Interviewer: A tryptophan sits just before the active-site cysteines of thioredoxin, our target, at the edge of the site a nanobody covers. Both chains are numbered sequentially, with no antibody scheme.

The target is: MSEIILTEDNFDNEVLQSDVPVLVDFWAPWCGPCRVQGPIIEELAKDMAGKPAKIGKLNVDEHNAISTKYDILSIPTLGIFKGGQMVEQFVGVQAKDKLQAALEKHA

The starting nanobody is: EVQLVESGGGLVQAGGSLRLSCAASGSTLSKGTNRWYRQAPGKQRELVASITSSGRTNYVDSVKGRFTISRDNAENTLYLQMNSLKPEDTAVYYCWDLSANYLGQGYWGQGTQVTVSS

Predicted complex (target, then binder):
Amino acid sequence: MSEIILTEDNFDNEVLQSDVPVLVDFWAPWCGPCRVQGPIIEELAKDMAGKPAKIGKLNVDEHNAISTKYDILSIPTLGIFKGGQMVEQFVGVQAKDKLQAALEKHA
Amino acid sequence: EVQLVESGGGLVQAGGSLRLSCAASGSTLSKGTNRWYRQAPGKQRELVASITSSGRTNYVDSVKGRFTISRDNAENTLYLQMNSLKPEDTAVYYCWDLSANYLGQGYWGQGTQVTVSS
């Protein structure tokens, strides 16, 4: 499974209406630590293939309505969404195993 | 060190206008995302408007059509033009910068008071 490219247009459908937990990577291309996080998210998406979870990323520089709605005050920020709400938030670069455990917790 | 200094607040009658400024040093505003927030007494801070590095803007519904966020990249200054002011707009207004110079960390200004009388 590859990560979903999230936008202002698809966020509600892909994330808020999802029946499974969704990990969202809030990032921007000018953000150095975000470039460290990106490959980790890519690898996690491969590891979660066929499992009840979704992985997506949202460019806060292009889709700022979403980042402002969830008051994202630094990047990278990893949010786990379930049931239409952000249920966990991690600020800064996060390890794959930690994010995987958090997704499984909310499955 | 990032410093954000707001100015242009004051007392104004309902229906009036004010232009807030936020002068930045230590961070290049055009390389990141910048926002105006406000906080009324006894209330939580709320977003007012945002502008991205590419110049895309977003506003909360309560200010759409009345407020305009803009940025002067040469002066490294963020603006909020506030028109048709209402008493409900009374708050301390804060400038905020998600700084590319500091790897995506957010920085706050000290705030400027806007008071709208009926």

How do we judge an edit?

Designer: Against the template, meaning the best design so far. Every structure and binding change here is a computer prediction, not a measurement.

Interviewer: Take K to A at position 31, in CDR1. The lysine only grazes that tryptophan, the target's W30. Is the binder predicted to become less sticky?

Designer: No, equally sticky, so the template stays. Alanine grazes W30 too, suggesting the long charged chain adds little.

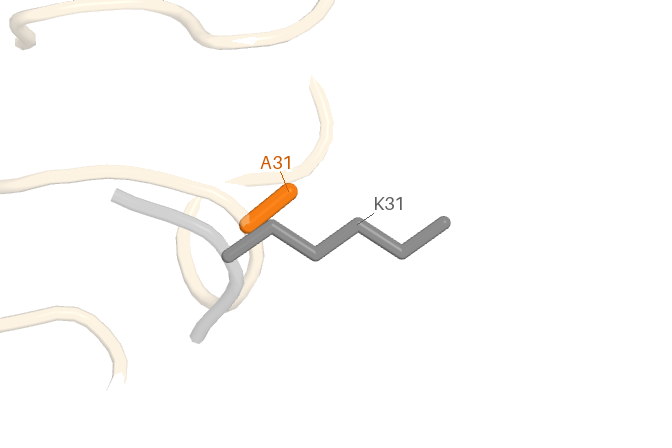
K to A at position 31, with the old side chain gray and the new one orange; target residues, blue in these close-ups, are too distant to appear here. Only one of the repeated predictions is pictured each time, with dashes for its possible hydrogen bonds; the text goes by what most predictions agree on, which may be fewer bonds.

Interviewer: Consider L to A at position 98, in CDR3. The leucine nestles against the target's W30, S74 and I75. Would this bind less well?

Designer: Yes, far less well, by prediction. No reliable bound arrangement emerges. Alanine is probably too short to fill that largely hydrophobic patch.

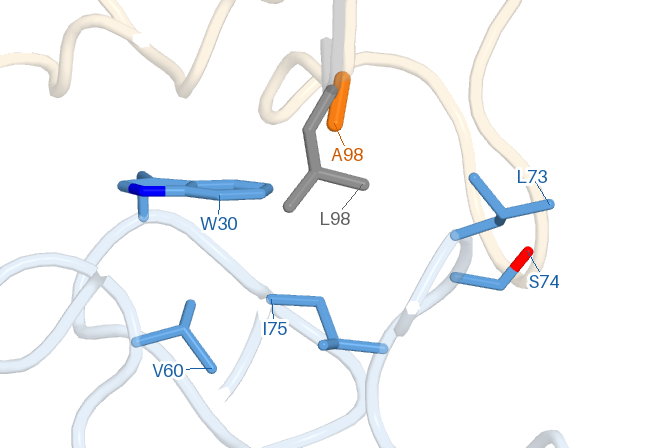
L to A at position 98, beside the target's W30, S74 and I75.

Interviewer: Summarise the consequence of T to L at position 52, in CDR2, where threonine rests against the target's D61 and N64.

Designer: Reduced predicted binding. Leucine meets the same residues, but the binder's N58 loses the target's A65. The extra bulk may hold CDR2 away from this polar surface.

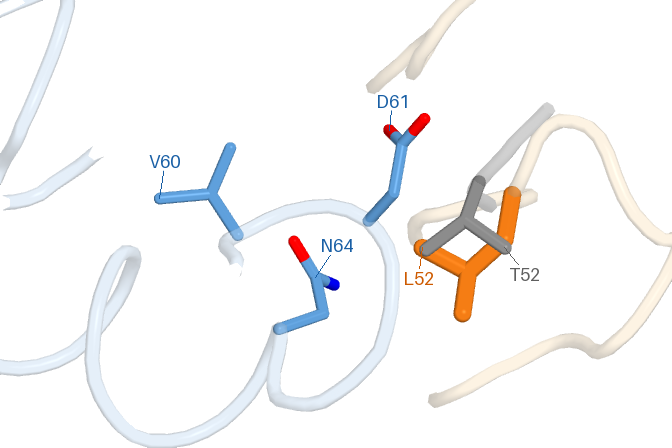
T to L at position 52, near the target's D61 and N64.

Interviewer: Report the expected outcome of R to M at position 35, in CDR1. The arginine lies against the target's T68 and hydrogen-bonds to its I72 backbone.

Designer: Likely impaired. Methionine only brushes I72, and CDR3 rearranges: the binder's G104 and G106 lose their backbone bonds to the target's I75 and L73, while its Y102 takes over at I75. Arginine's hydrogen-bonding tip seems to help seat the binder.

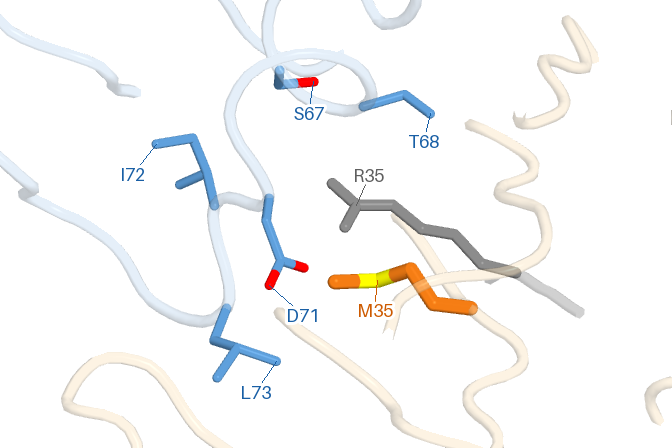
R to M at position 35, near the target's T68, D71 and I72.

Interviewer: Pair T to Y at position 33, in CDR1, with L to Q at position 98. The threonine hydrogen-bonds to the target's D61, and the leucine covers the W30 patch. Does the binder get less sticky?

Designer: Yes, much less in the prediction, with no dependable placement on the target. Tyrosine may crowd its spot, and polar glutamine may suit the greasy patch poorly, but this design cannot separate them.

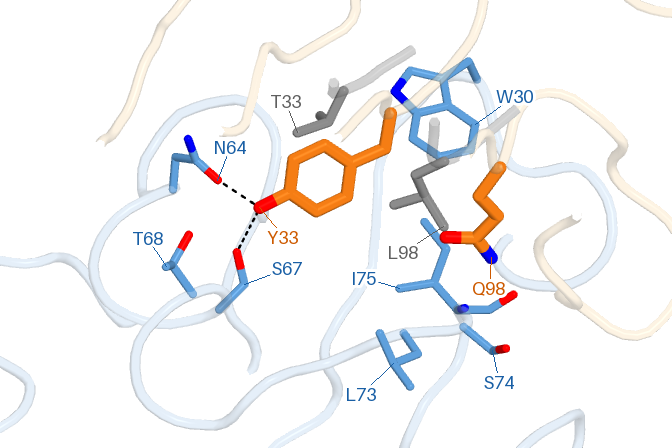
T to Y at position 33 and L to Q at position 98, with the target's W30, N64 and I75.

Interviewer: Would L to D at position 103, in CDR3, bind less well? The leucine leans on the target's P33.

Designer: No, it is modelled to bind about as well, and the template is unchanged. Aspartate only skims the target's P33 and I75. The position is probably exposed enough to tolerate a charge.

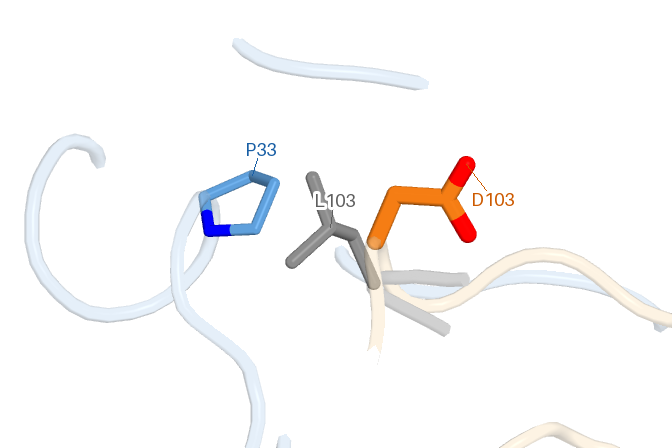
L to D at position 103, beside the target's P33.

Interviewer: Take T to S at position 33 with R to K at position 56, in CDR2. The threonine bonds to the target's D61; the arginine forms a salt bridge with its E8 and bonds to its E62 backbone. What is the consequence?

Designer: Enhanced predicted binding, making this the template. Serine only grazes D61. Lysine keeps arginine's partners and adds a bond from its backbone to the target's N64. The binder's Y102 gains a backbone bond to the target's G32, while its A100 leaves W30. Slimmer side chains may settle more easily, though neither edit can be credited alone.

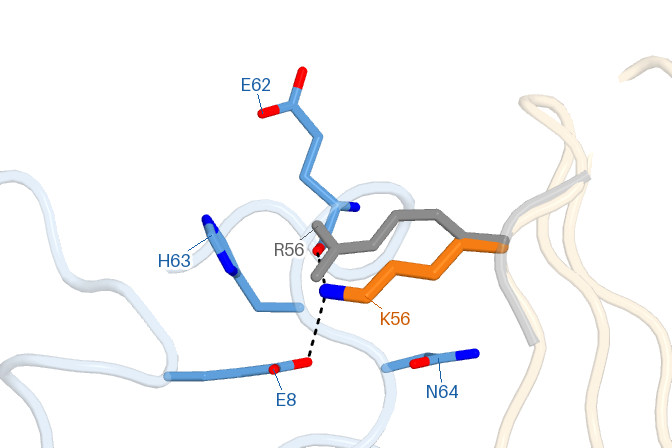
R to K at position 56, near the target's E8, E62 and N64.

Interviewer: What is expected of L to F at position 98 with L to M at position 103? The first leucine meets the target's W30, S74 and I75; the second now just skims its P33 and I75.

Designer: Likely impaired binding. Phenylalanine also reaches the target's L73 and methionine lies against its P33, but the binder's K56 loses its bond to N64. Since position 103 tolerates aspartate, I suspect the ring is too bulky, though the pairing leaves that open.

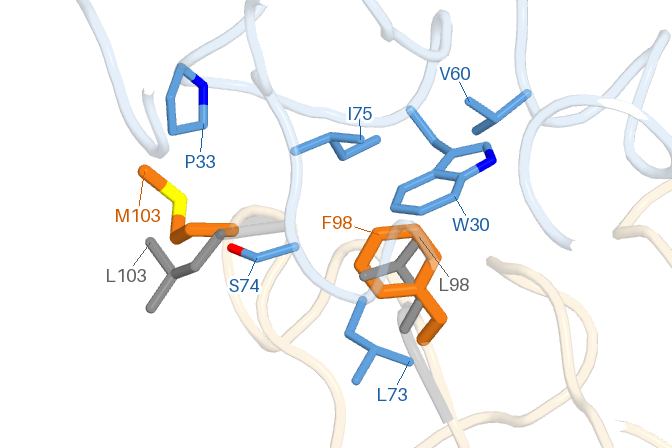
L to F at position 98 and L to M at position 103, with the target's W30, P33, L73 and I75.

Interviewer: With G to D at position 32, in CDR1, does the binder become less sticky? The glycine lightly touches the target's W30 and D61.

Designer: Yes, less sticky, as computed. Aspartate finds no lasting partner. The binder's A100 returns to W30, but its Y102 loses the bond to the target's G32. Repulsion from D61 or lost backbone flexibility could be responsible.

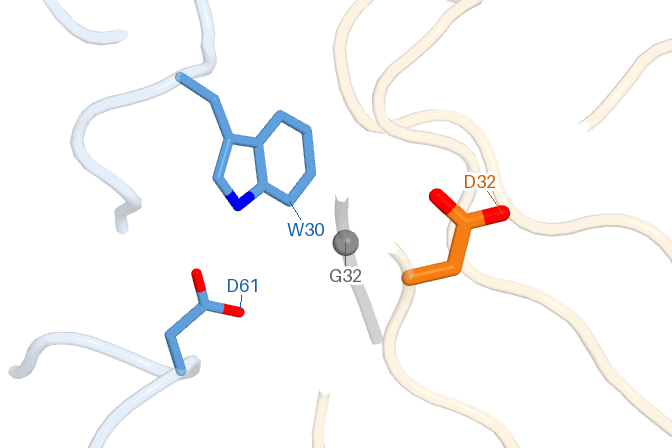
G to D at position 32, near the target's W30 and D61.

Interviewer: Would G to S at position 104, in CDR3, bind less well? The glycine pairs backbone to backbone with the target's I75.

Designer: No, about as well in the prediction, so it is not adopted. Serine keeps that bond and rests against I75. The binder's S53 gains a bond to the target's D61 while its Y102 loses one to the target's G32, perhaps an even trade.

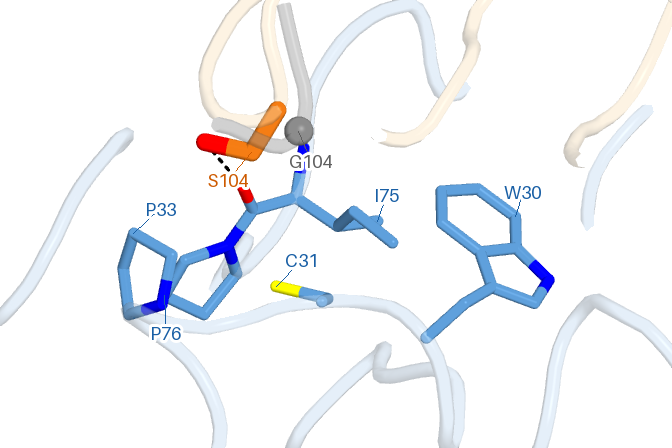
G to S at position 104, near the target's P33 and I75.

Interviewer: Summarise the effect of L to P at position 98, again replacing the leucine against the target's W30, S74 and I75.

Designer: Sharply reduced predicted binding, with no trustworthy complex. Proline lacks leucine's reach and constrains the backbone, so it probably leaves the patch uncovered and may distort CDR3.

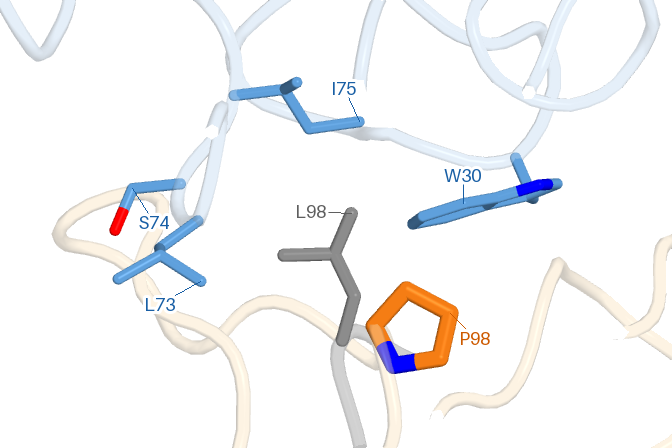
L to P at position 98, beside the target's W30, S74 and I75.

Interviewer: Report the expected outcome of T to A at position 52. In this template, threonine touches the target's D61 and N64 and bonds to the D61 backbone.

Designer: Likely improved, and it becomes the template. Alanine sits against N64, the binder's S33 now bonds to N64, and its A100 regains W30. Its K56 loses the bonds to E62 and N64, and its L98 leaves S74. Given leucine's result here, small size seems to matter more than threonine's hydrogen bond.

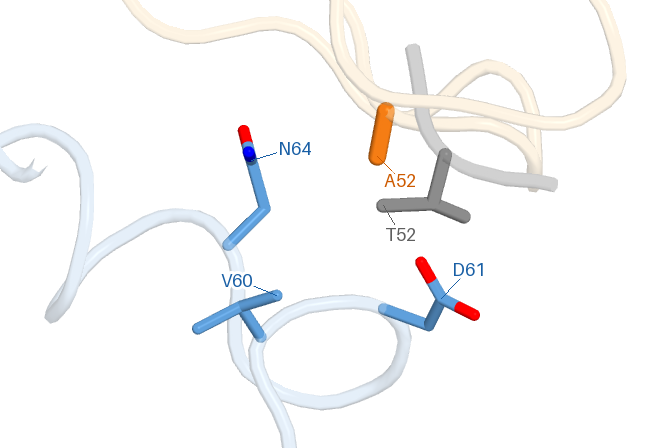
T to A at position 52, near the target's D61 and N64.

Interviewer: Consider R to T at position 35. The arginine now bonds to the target's T68 and I72 backbone and forms a salt bridge with its D71. Is the binder less sticky?

Designer: Yes, it is predicted to be. Threonine only brushes the target's N64. The binder's Y37 loses D71 and its S33 and A52 lose N64, although its S53 gains D61. With methionine also falling short, the position appears to need both length and a charged, hydrogen-bonding tip.

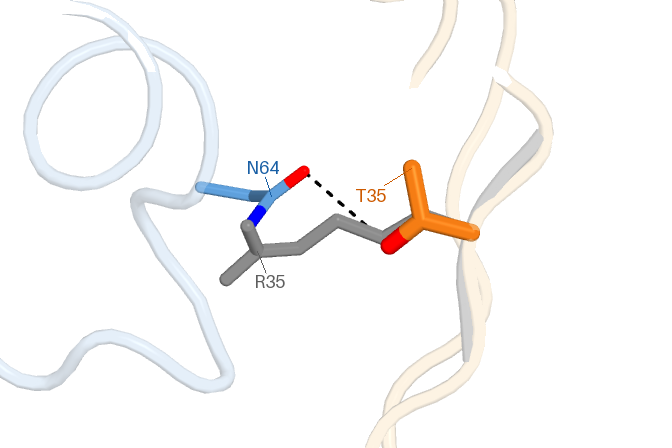
R to T at position 35, with the old binder overlaid on the new pose near the target's N64.

Interviewer: Would N to E at position 58, in CDR2, bind less well? The asparagine makes only glancing contact with the target's N64 and A65.

Designer: No, it is predicted to bind far better, and becomes the template. Glutamate lies against A65, and the binder's S50 gains a hydrogen bond to the target's T68. CDR2 may sit better along that helix, but these modest changes hardly explain so large a gain.

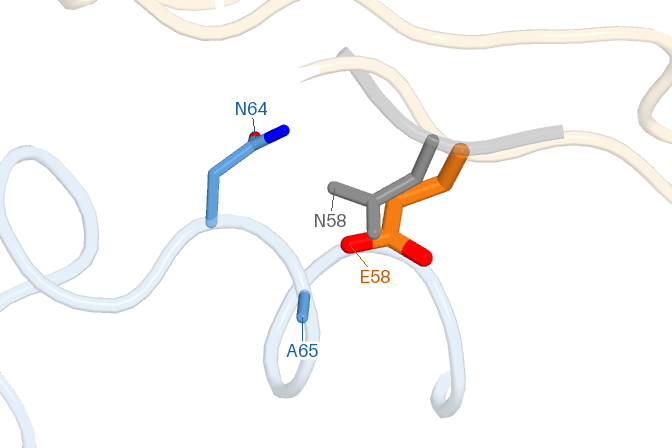
N to E at position 58, beside the target's N64 and A65.

Interviewer: What is the consequence of Q to L at position 105, in CDR3? The glutamine skims the target's L73 and S74.

Designer: Essentially unaltered predicted binding, so the template stands. Leucine skims the same residues, probably too lightly for its hydrophobicity to matter.

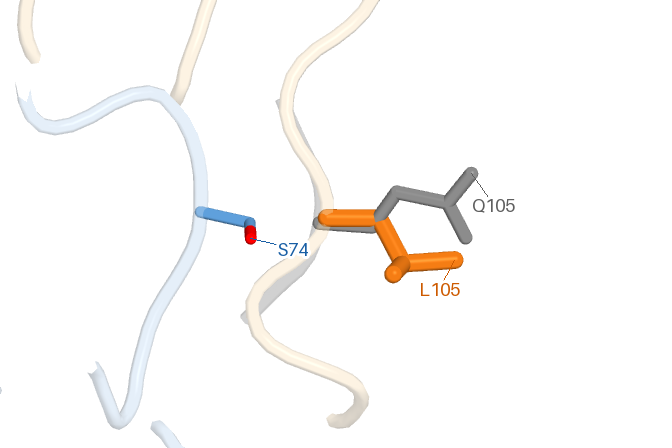
Q to L at position 105, near the target's S74.

Interviewer: What do you expect from W to I at position 96, in CDR3, where tryptophan presses against the target's L73?

Designer: Likely severely impaired binding. Isoleucine still meets L73, but the binder shifts. New polar contacts form, while its S33, R35 and S50 lose their links to the target's N64, D71 and T68, respectively. The broad ring probably sets the docking position in a way isoleucine cannot.

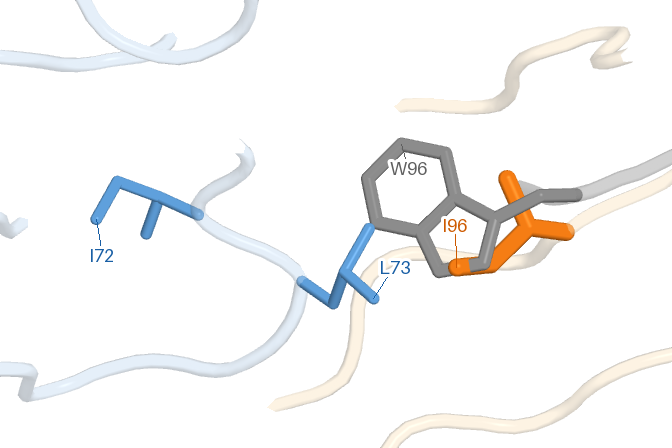
W to I at position 96, beside the target's I72 and L73.

Interviewer: Combine S to G at position 33 with S to T at position 99, in CDR3. The first serine bonds to the target's N64; the second grazes its W30. Does the binder become less sticky?

Designer: Yes, less sticky in the prediction. Glycine makes no persistent contact, threonine still grazes W30, and the binder's L98 loses the target's I75. The missing hydroxyl at 33 is a plausible cause, but neither edit is isolated.

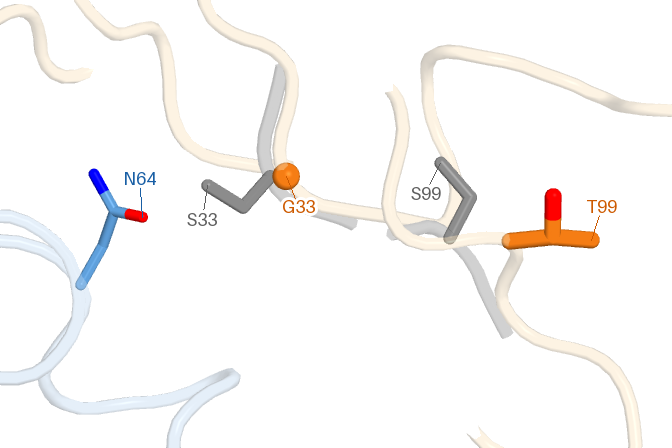
S to G at position 33 and S to T at position 99, with the target's N64.

Interviewer: Would Y to W at position 102, in CDR3, bind less well? The tyrosine rests on the target's G32, with a backbone-to-backbone bond.

Designer: No, about as well, as modelled, so tyrosine stays. Tryptophan keeps both interactions and also reaches the target's R35, which apparently adds little.

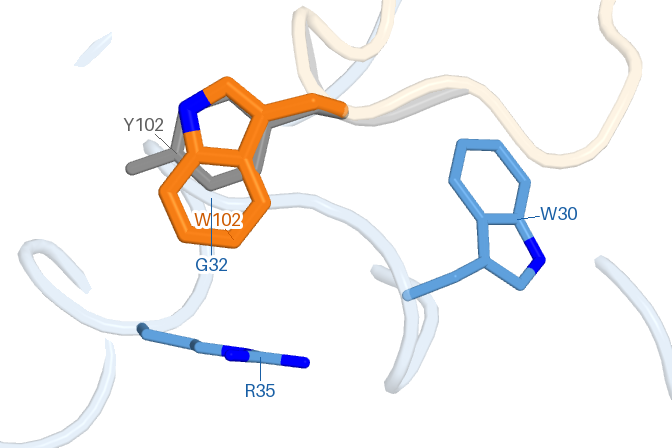
Y to W at position 102, near the target's W30, G32 and R35.

Interviewer: Which design is best overall?

Designer: The one carrying T to S at position 33, T to A at position 52, R to K at position 56 and N to E at position 58. It is predicted to bind far better than the start, with a confidently modelled interface.

Its sequence is: EVQLVESGGGLVQAGGSLRLSCAASGSTLSKGSNRWYRQAPGKQRELVASIASSGKTEYVDSVKGRFTISRDNAENTLYLQMNSLKPEDTAVYYCWDLSANYLGQGYWGQGTQVTVSS

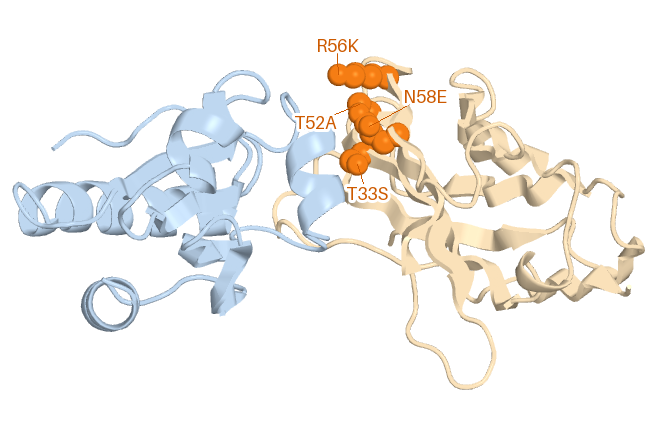
The final complex, with the target pale blue, the binder pale orange and the side chains that differ from the start as orange spheres.

Interviewer: So what does this target want from a binder?

Designer: The predictions favor hydrophobic side chains of the proper shape in CDR3: leucine at 98 against the target's W30 and I75, and tryptophan at 96 against its L73. Around them, the binder's backbone at 102, 104 and 106 bonds to the target's G32, I75 and L73, and arginine at 35 reaches its T68, D71 and I72.

Near the target's N64 and A65, they favor alanine at 52 and glutamate at 58. Serine at 33 and lysine at 56, which pairs with the target's E8, are supported only together. Binder positions 31 and 102 to 105 tolerate the single edits made there. The predictions argue against shrinking 96 or 98, removing the arginine at 35, adding bulk at 52 and placing an acid at 32.